# Substitutions in an 80-residue minibinder against MraZ

## Target and starting design

The target was the transcriptional regulator MraZ from Akkermansiaceae, possibly a single domain of it. MraZ proteins are bacterial DNA-binding regulators.

Target sequence: MNSVSTVMFTGNVTHKLDPKSRVAIPANWRDAQGAMLWIIETRNEGYPILKCYTKESFEEMVNGVRSYAESRGFEPIQTNQYIGTIIGMSFQAEVSSQGKLLIPKPQRERMRLTDTAAIVGRGTYFEIWEPADFEATKTPEALAKLELDKVFGILS

Starting binder sequence: SSYADEMYDLMNQIAAKEREMEENGSSEESERELRELVRELEHLIREDKETGFELLFEFMAEKGPEFAEIAAWLIIDVLP

Co-folded model of the target and the binder:
Amino acid sequence: MNSVSTVMFTGNVTHKLDPKSRVAIPANWRDAQGAMLWIIETRNEGYPILKCYTKESFEEMVNGVRSYAESRGFEPIQTNQYIGTIIGMSFQAEVSSQGKLLIPKPQRERMRLTDTAAIVGRGTYFEIWEPADFEATKTPEALAKLELDKVFGILS
Amino acid sequence: SSYADEMYDLMNQIAAKEREMEENGSSEESERELRELVRELEHLIREDKETGFELLFEFMAEKGPEFAEIAAWLIIDVLP
Repeated sequence: MNSVSTVMFTGNVTHKLDPKSRVAIPANWRDAQGAMLWIIETRNEGYPILKCYTKESFEEMVNGVRSYAESRGFEPIQTNQYIGTIIGMSFQAEVSSQGKLLIPKPQRERMRLTDTAAIVGRGTYFEIWEPADFEATKTPEALAKLELDKVFGILS
Repeated sequence: SSYADEMYDLMNQIAAKEREMEENGSSEESERELRELVRELEHLIREDKETGFELLFEFMAEKGPEFAEIAAWLIIDVLP
């Protein structure tokens, strides 16, 4: 029996990047400390971000994509192409013994990171954002576009 | 004509914007324009996930690797 996924990463902080372009990962996120992470450069609300997974949560996400494709009747070759693209977009990085994660230069440039980064918990994974982009997703107009009533189902 | 036409119109605009940015370099304006197109496509896919993902896959297969990253972004963002 596989373990039920647990909420590992909650809350958010904005931390400085050090001169080596590393950012501190919250110390109380114990599953990230000293861990090898699987990281995907992607977009959320069109903003470029990093999604950072543990090995287990990355595998769970990939398995979820596979299961969805199969449930929609995609052929195995097509499903494997989707999975291969996701894996090929990912890279691995270690959170150091001091709790620091290097954000590589290509990613920093595309995300327009300069001296700070927002570190955002999402339960089984966390995200890294340019802070101004993250704040832009929290405006009343942006929140209305998330269609929160549809997501939570109260008025359906 | 309506949903499929809208999907292909957006996907073609995104592909053209990416080529423009690759050839001419990125700017704050071009990044903002790309962001809005991607968000519009995301919302359109959410209206009909089954059809939207099928069309996204067809477009990805037609265009090859140039569109593959955007398709993967949408799968990862929308599917869960």

Both the structures and the outcomes below are computed: a structure prediction model judged each substitution, and no assay was run.

The site on the target joined two surfaces. One was helical and largely greasy, with V65, Y68, Y82, I86 and M89, plus the charged R72. The other was made of strands and a loop, and was more polar, with I40, E41, T42, R43, E45 and K51.

The binder met this site with three helices. From helix 2, E31 formed a salt bridge with the target's R43, while R35 and R39 lay against the loop around E45 and G46. From helix 3, E50 paired with R72, and F53, F57 and M60 covered Y68 and Y82. From helix 4, A72, W73, I75, I76 and L79 filled much of the centre. This design was the first incumbent.

## Trial 1: E42Y/D77V

The substitutions were E42Y on helix 2 and D77V on helix 4. From what the model said, E42Y/D77V likely diminished binding, and the incumbent stayed. In the incumbent, the binder's E42 sat near the target's E45, a like charge, and D77 only grazed R43, N44 and K51. The model could not place the altered complex reliably, so no new contacts can be read. One possible reason is that valine gave up an acidic group beside the basic R43 and K51, but the two changes were not separated.

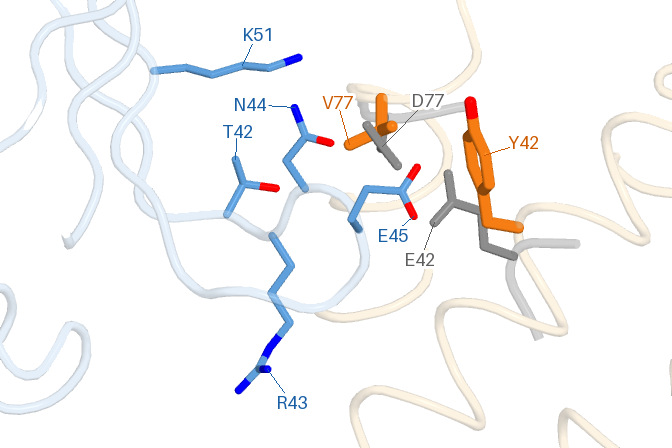
Close-up of D77V/E42Y, with the old side chains in gray, the new ones in orange and the target's T42, R43, N44, E45 and K51 in blue. The close-ups each come from a single predicted structure, whose polar contacts are dashed; the text counts only contacts that most of the models share.

## Trial 2: E42V/E50Q/A72F

Three substitutions were made together: E42V on helix 2, E50Q on helix 3 and A72F on helix 4. Effect of E42V/E50Q/A72F on predicted target engagement: reduced relative to the incumbent, which was kept. Before the change, the binder's E50 held a salt bridge with the target's R72, and the small A72 rested on M89. Again the model offered no dependable placement. Neutral glutamine cannot form a salt bridge, which may have contributed, though the bulk of A72F could equally have mattered.

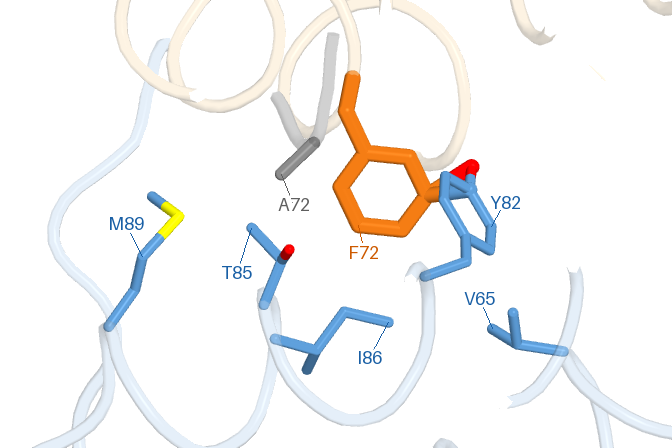
Close-up of A72F, with the target's V65, Y82, T85, I86 and M89.

## Trial 3: M60Q/I76L

The substitutions were M60Q on helix 3 and I76L on helix 4. For M60Q/I76L, predicted binding to the target was far higher, and the pair became the new incumbent. M60 had lain against the target's Y82; Q60 kept that packing and added a hydrogen bond to the same tyrosine. L76 still packed on I40 and I86, picked up M61, and exchanged packing on K51 for a hydrogen bond from its own backbone. The unchanged D77 also gained hydrogen bonds to N44 and to the backbone of E45. Glutamine's polarity probably suited Y82, but the trial did not show which substitution mattered more.

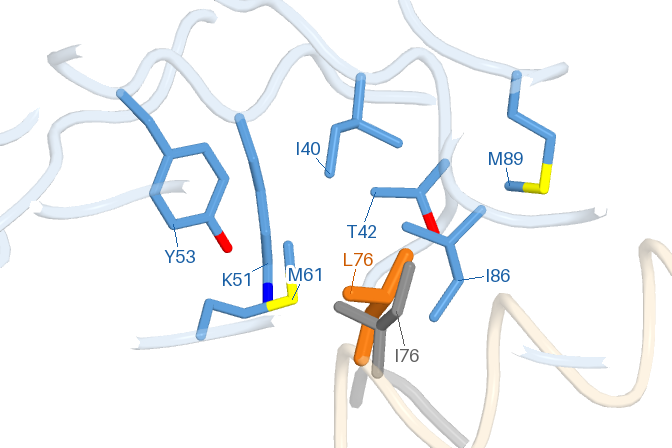
Close-up of I76L, with the target's I40, T42, K51, Y53, M61, I86 and M89.

## Trial 4: P80Q

This trial changed only the binder's last residue, P80Q, in the loop after helix 4. From what the model said, P80Q likely had no effect on binding, and the incumbent was retained. P80 had made no lasting contact with the target. Q80 hydrogen-bonded to K51 and Y53 and packed on Y53, M61 and Y125. The contacts do not explain why so many additions brought no predicted gain.

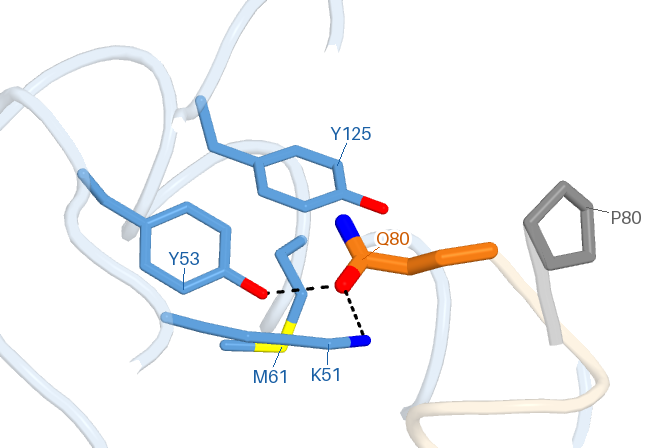
Close-up of P80Q, with the target's K51, Y53, M61 and Y125.

## Trial 5: F57M/E69D/D77S

The substitutions were F57M on helix 3, with E69D and D77S on helix 4. Effect of F57M/E69D/D77S on predicted target engagement: greatly reduced relative to the incumbent, which stayed in place. F57 had packed on the target's F74 and Y82, E69 on M89, and D77 had hydrogen-bonded to N44 and the backbone of E45. The new complex had no reliable placement. Loss of an aromatic ring facing two aromatic target residues is one plausible cause among three changes.

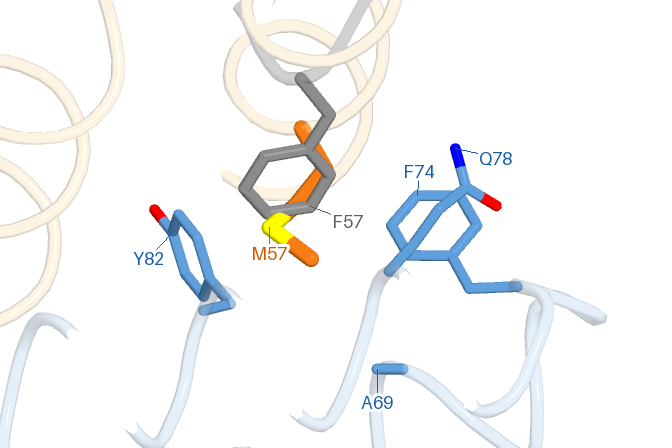
Close-up of F57M, with the target's A69, F74, Q78 and Y82.

## Trial 6: E31Q/I75Y

E31Q on helix 2 was combined with I75Y on helix 4. For E31Q/I75Y, predicted binding to the target was far lower, so the incumbent was unchanged. E31 had formed a salt bridge with the target's R43, and I75 had packed on V65 and Y82. The model gave no confident arrangement for the replacements. Tyrosine is larger and more polar than isoleucine and may have fitted poorly beside V65, but the loss of charge at E31 could also have contributed.

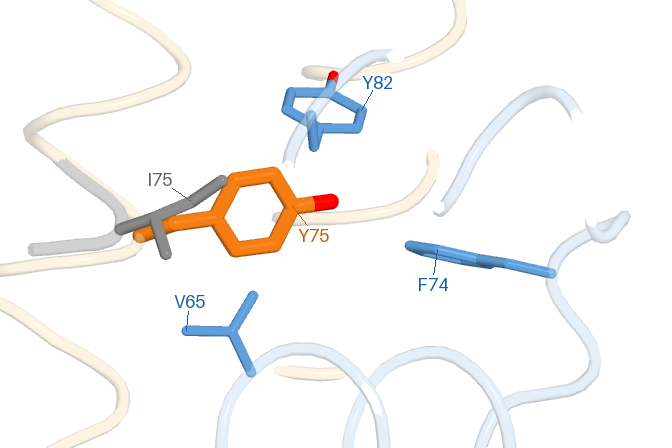
Close-up of I75Y, with the target's V65, F74 and Y82.

## Trial 7: A61Q/D77E/P80Q

A61Q on helix 3 and D77E on helix 4 were joined by P80Q, already tried alone. From what the model said, A61Q/D77E/P80Q likely enhanced binding, and the trio became the incumbent. E77 kept the hydrogen bond to the target's N44 and gained a salt bridge with K51, although it also came near the like-charged E127. Q80 made the same contacts as in its solo trial, and Q61 only brushed Q78 and Q81. Because P80Q alone had been neutral, the gain probably needed A61Q, D77E or the combination; the new charge pairing with K51 is a reasonable candidate.

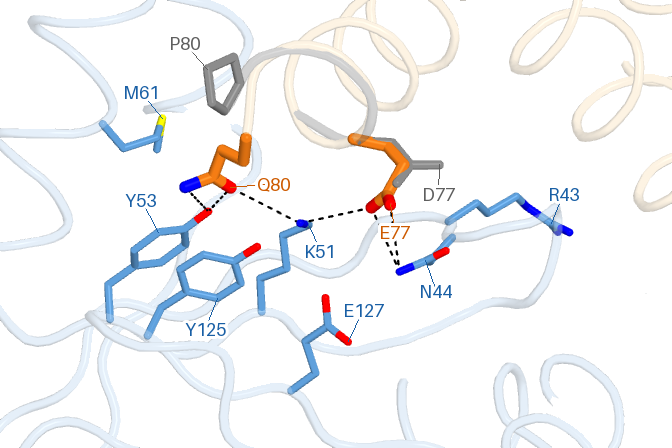
Close-up of D77E/P80Q, with the target's R43, N44, K51, Y53, M61, Y125 and E127.

## Trial 8: R39A/Q61E/Q80N

The substitutions were R39A on helix 2, Q61E on helix 3 and Q80N in the final loop. Effect of R39A/Q61E/Q80N on predicted target engagement: reduced relative to the incumbent, which was kept. A39 still touched the target's E45, and E61 gained a hydrogen bond to Q78. N80 kept its hydrogen bonds to K51 and Y53 but no longer packed on Y53, and the binder's L79 lost its packing on V65. Asparagine's shorter side chain may have covered less of the target, though the three effects cannot be separated.

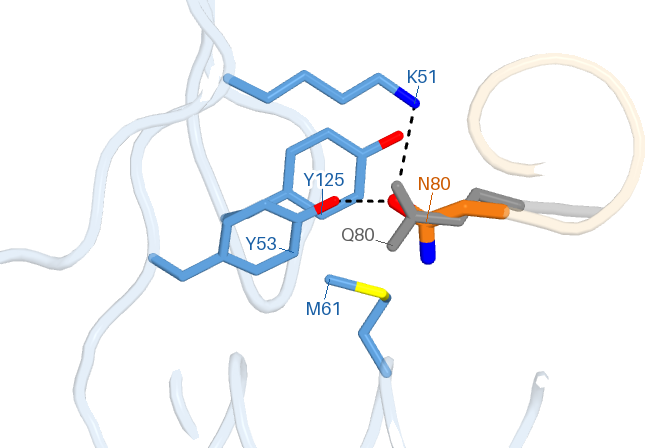
Close-up of Q80N, with the target's K51, Y53, M61 and Y125.

## Trial 9: E31Y/K49M/E77H

E31Y on helix 2, K49M on helix 3 and E77H on helix 4 were tested together. For E31Y/K49M/E77H, predicted binding to the target was far lower, and the incumbent stood. E31 had paired with the target's R43, K49 had merely skimmed Y68, and E77 had bridged to K51. No trustworthy placement came back. Two acidic side chains facing basic target residues were removed at once, which probably hurt, but neither was isolated.

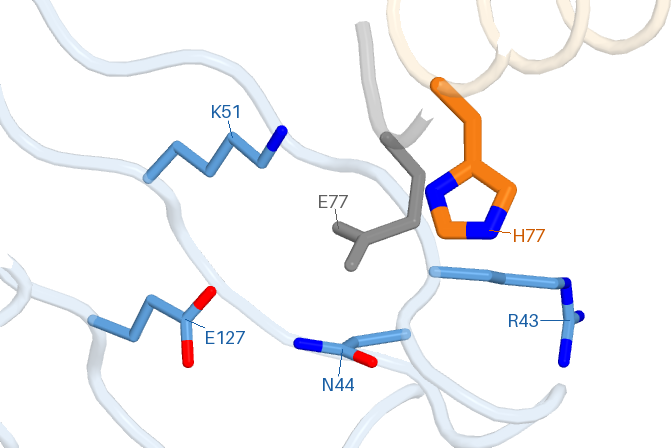
Close-up of E77H, with the target's R43, N44, K51 and E127.

## Trial 10: E50M

E50M, on helix 3, was tested alone. From what the model said, E50M likely diminished binding, leaving the incumbent in place. M50 still packed on the target's R72, but the salt bridge was gone. Elsewhere, the binder's F53 gained packing on F74 while V38 lost its contact with G46. The most direct inference is that R72 favored a negative partner over a merely greasy one.

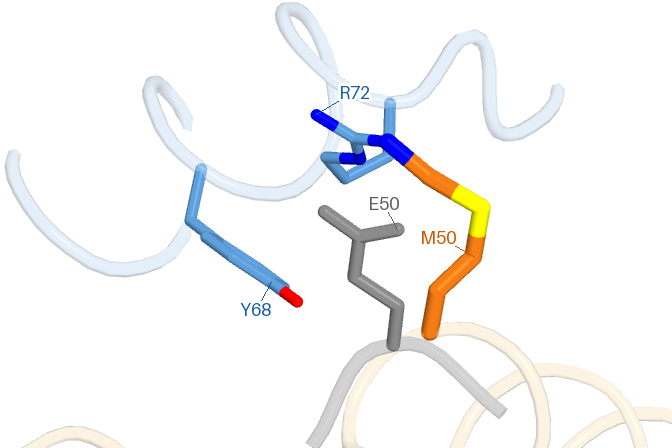
Close-up of E50M, with the target's Y68 and R72.

## Trial 11: H43R

H43R was a single substitution on helix 2. Effect of H43R on predicted target engagement: greatly reduced relative to the incumbent, which was not replaced. H43 had hydrogen-bonded to the target's E45 and packed on E45 and K145. R43 of the binder only grazed G153, and neighboring V38 and E42 lost their contacts with G46 and E45. Arginine's charge should have suited E45, but repulsion from K145 may have worked against it.

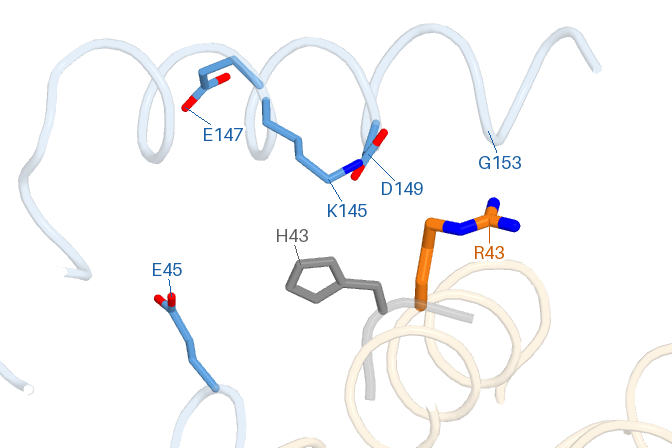
Close-up of H43R, with the target's E45, K145, E147, D149 and G153.

## Trial 12: A72G

A72G, on helix 4, removed a single methyl group. For A72G, predicted binding to the target was far lower, and the incumbent remained. A72 had packed on the target's M89; G72 only skimmed T85 and M89, and the binder's E69 lost its own packing on M89. Glycine has no side chain to pack and tends to loosen helices, so either effect may have contributed.

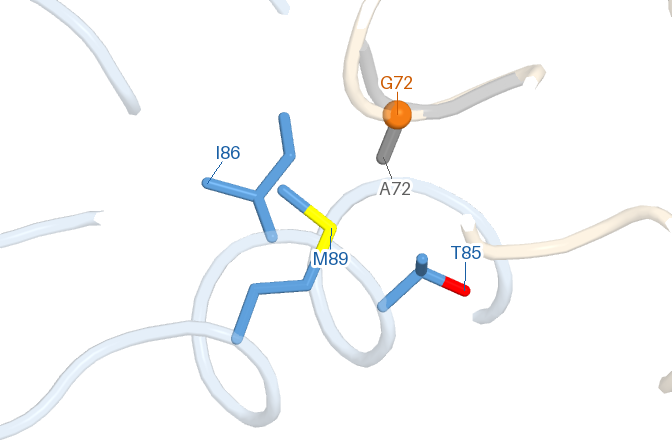
Close-up of A72G, with the target's T85, I86 and M89.

## Trial 13: W73K/L76F

Both substitutions, W73K and L76F, were on helix 4. From what the model said, W73K/L76F likely diminished binding by a large margin, and the incumbent was kept. W73 had packed on the target's T42 and R43; K73 touched T42 and M89 instead. F76 kept I40 and M61 and reached K51 and Y53, but lost I86. Placing a positive lysine near R43 was probably unfavorable, though the part played by L76F is unknown.

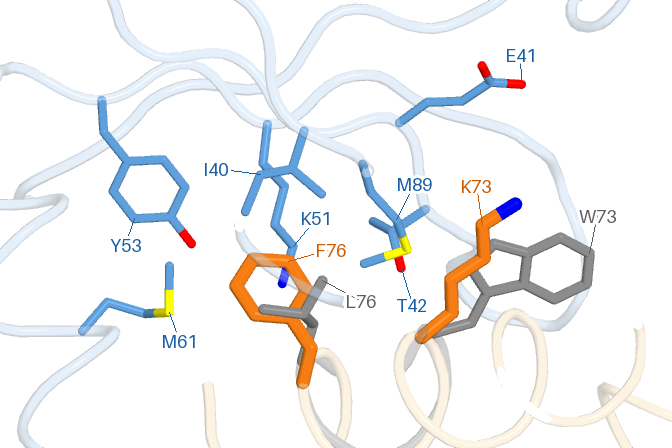
Close-up of L76F/W73K, with the target's I40, E41, T42, K51, Y53, M61 and M89.

## Trial 14: R39Y/F57V/A71K

The substitutions were R39Y on helix 2, F57V on helix 3 and A71K on helix 4. Effect of R39Y/F57V/A71K on predicted target engagement: greatly reduced relative to the incumbent, which held. R39 had packed on the target's E45 despite lying near the like-charged K145, F57 on F74 and Y82, and A71 on Y82. The model could not settle the new complex. Valine offers no ring to the two aromatic target residues, a possible cause that the other changes obscure.

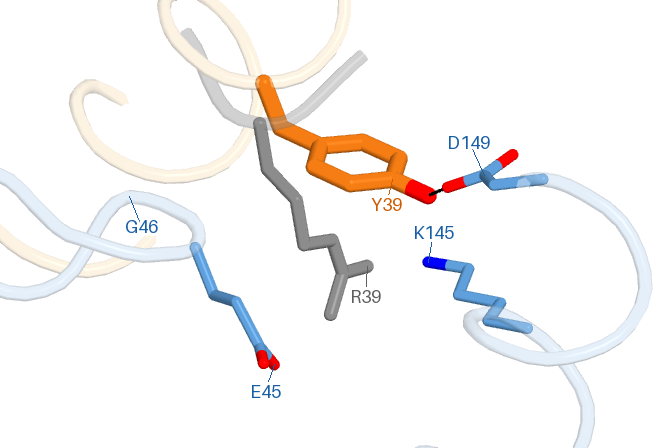
Close-up of R39Y, with the target's E45, G46, K145 and D149.

## Trial 15: L76I

L76I, on helix 4, returned this position to the isoleucine of the starting design. For L76I, predicted binding to the target was higher, and it became the incumbent. I76 kept M61 and I86 and exchanged I40 for T42 and K51. The binder's E77 gained a hydrogen bond to T42 and packing on T42 and K51, while E31 lost its salt bridge with R43 and H43 its packing on K145. Isoleucine's branched shape may have suited this spot better once the neighboring residues had changed.

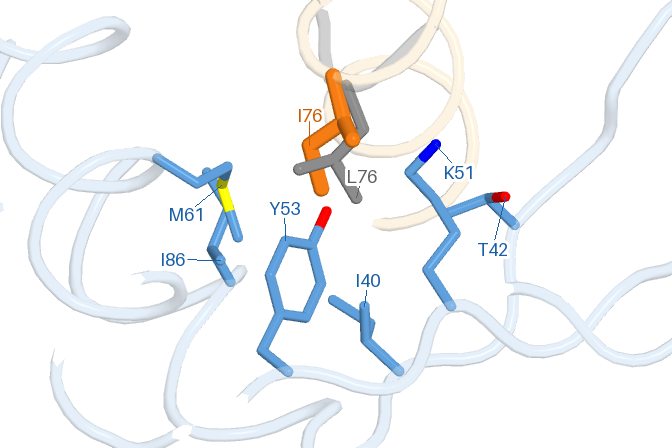
Close-up of L76I, with the target's I40, T42, K51, Y53, M61 and I86.

## Trial 16: F53Y

F53Y, on helix 3, added one hydroxyl group. From what the model said, F53Y likely diminished binding by a large margin, and the incumbent stayed. Y53 of the binder still packed on the target's Y68. E31 regained its salt bridge with R43, while Q80 lost its hydrogen bond to K51. These shifts do not account for so large a drop; a polar group in a greasy contact is only a possible reason.

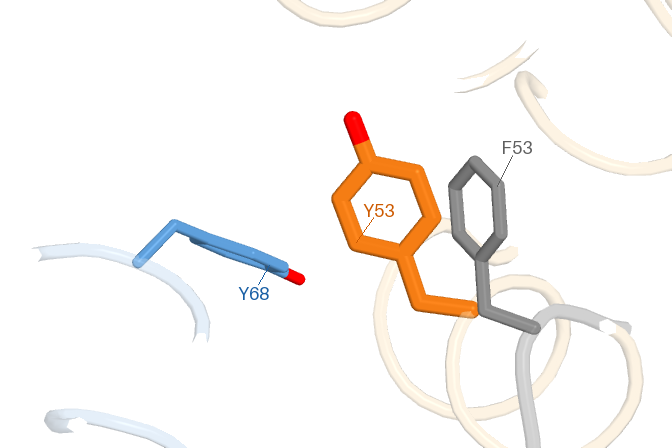
Close-up of F53Y, with the target's Y68.

## Final design

The best design overall was the incumbent set by L76I. It differed from the start by M60Q/A61Q/D77E/P80Q, with isoleucine back at position 76, and was predicted to bind far better than the starting design.

Final binder sequence: SSYADEMYDLMNQIAAKEREMEENGSSEESERELRELVRELEHLIREDKETGFELLFEFQQEKGPEFAEIAAWLIIEVLQ

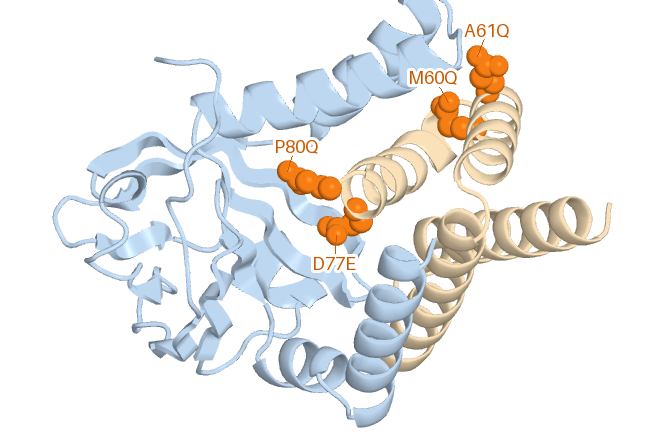
The whole final complex, with the target in pale blue, the binder in pale orange and the side chains that differ from the start as orange spheres.

## What this target wants from a binder

The predictions favored a greasy core with charges matched around it. On helix 3, F53 faced the target's Y68 and F57 faced F74 and Y82. Phenylalanine was clearly preferred to tyrosine at 53; at 57, methionine and valine appeared only in losing combinations. On helix 4, A72 suited M89: glycine was too little, and phenylalanine fared poorly in company. W73 and I75 also looked worth keeping, though neither was tested alone. Position 76 favored isoleucine over leucine in the later background, although leucine had been part of an earlier gain.

Around that core, the predictions favored acidic side chains opposite basic target residues. E50 opposite R72 had the clearest support, and E77 near K51 and N44 had good but bundled support. E31 opposite R43 was less certain, since its salt bridge was absent from the best design. H43 beside E45 and K145 was much preferred to arginine. Q60 near Y82 accompanied a large gain, while Q80 added contacts without a predicted benefit of its own.

The changes to avoid, on this evidence, were removing the acid at 50, adding a hydroxyl at 53, trimming A72 and placing arginine at 43. Extra contacts alone were a poor guide to the predicted outcome.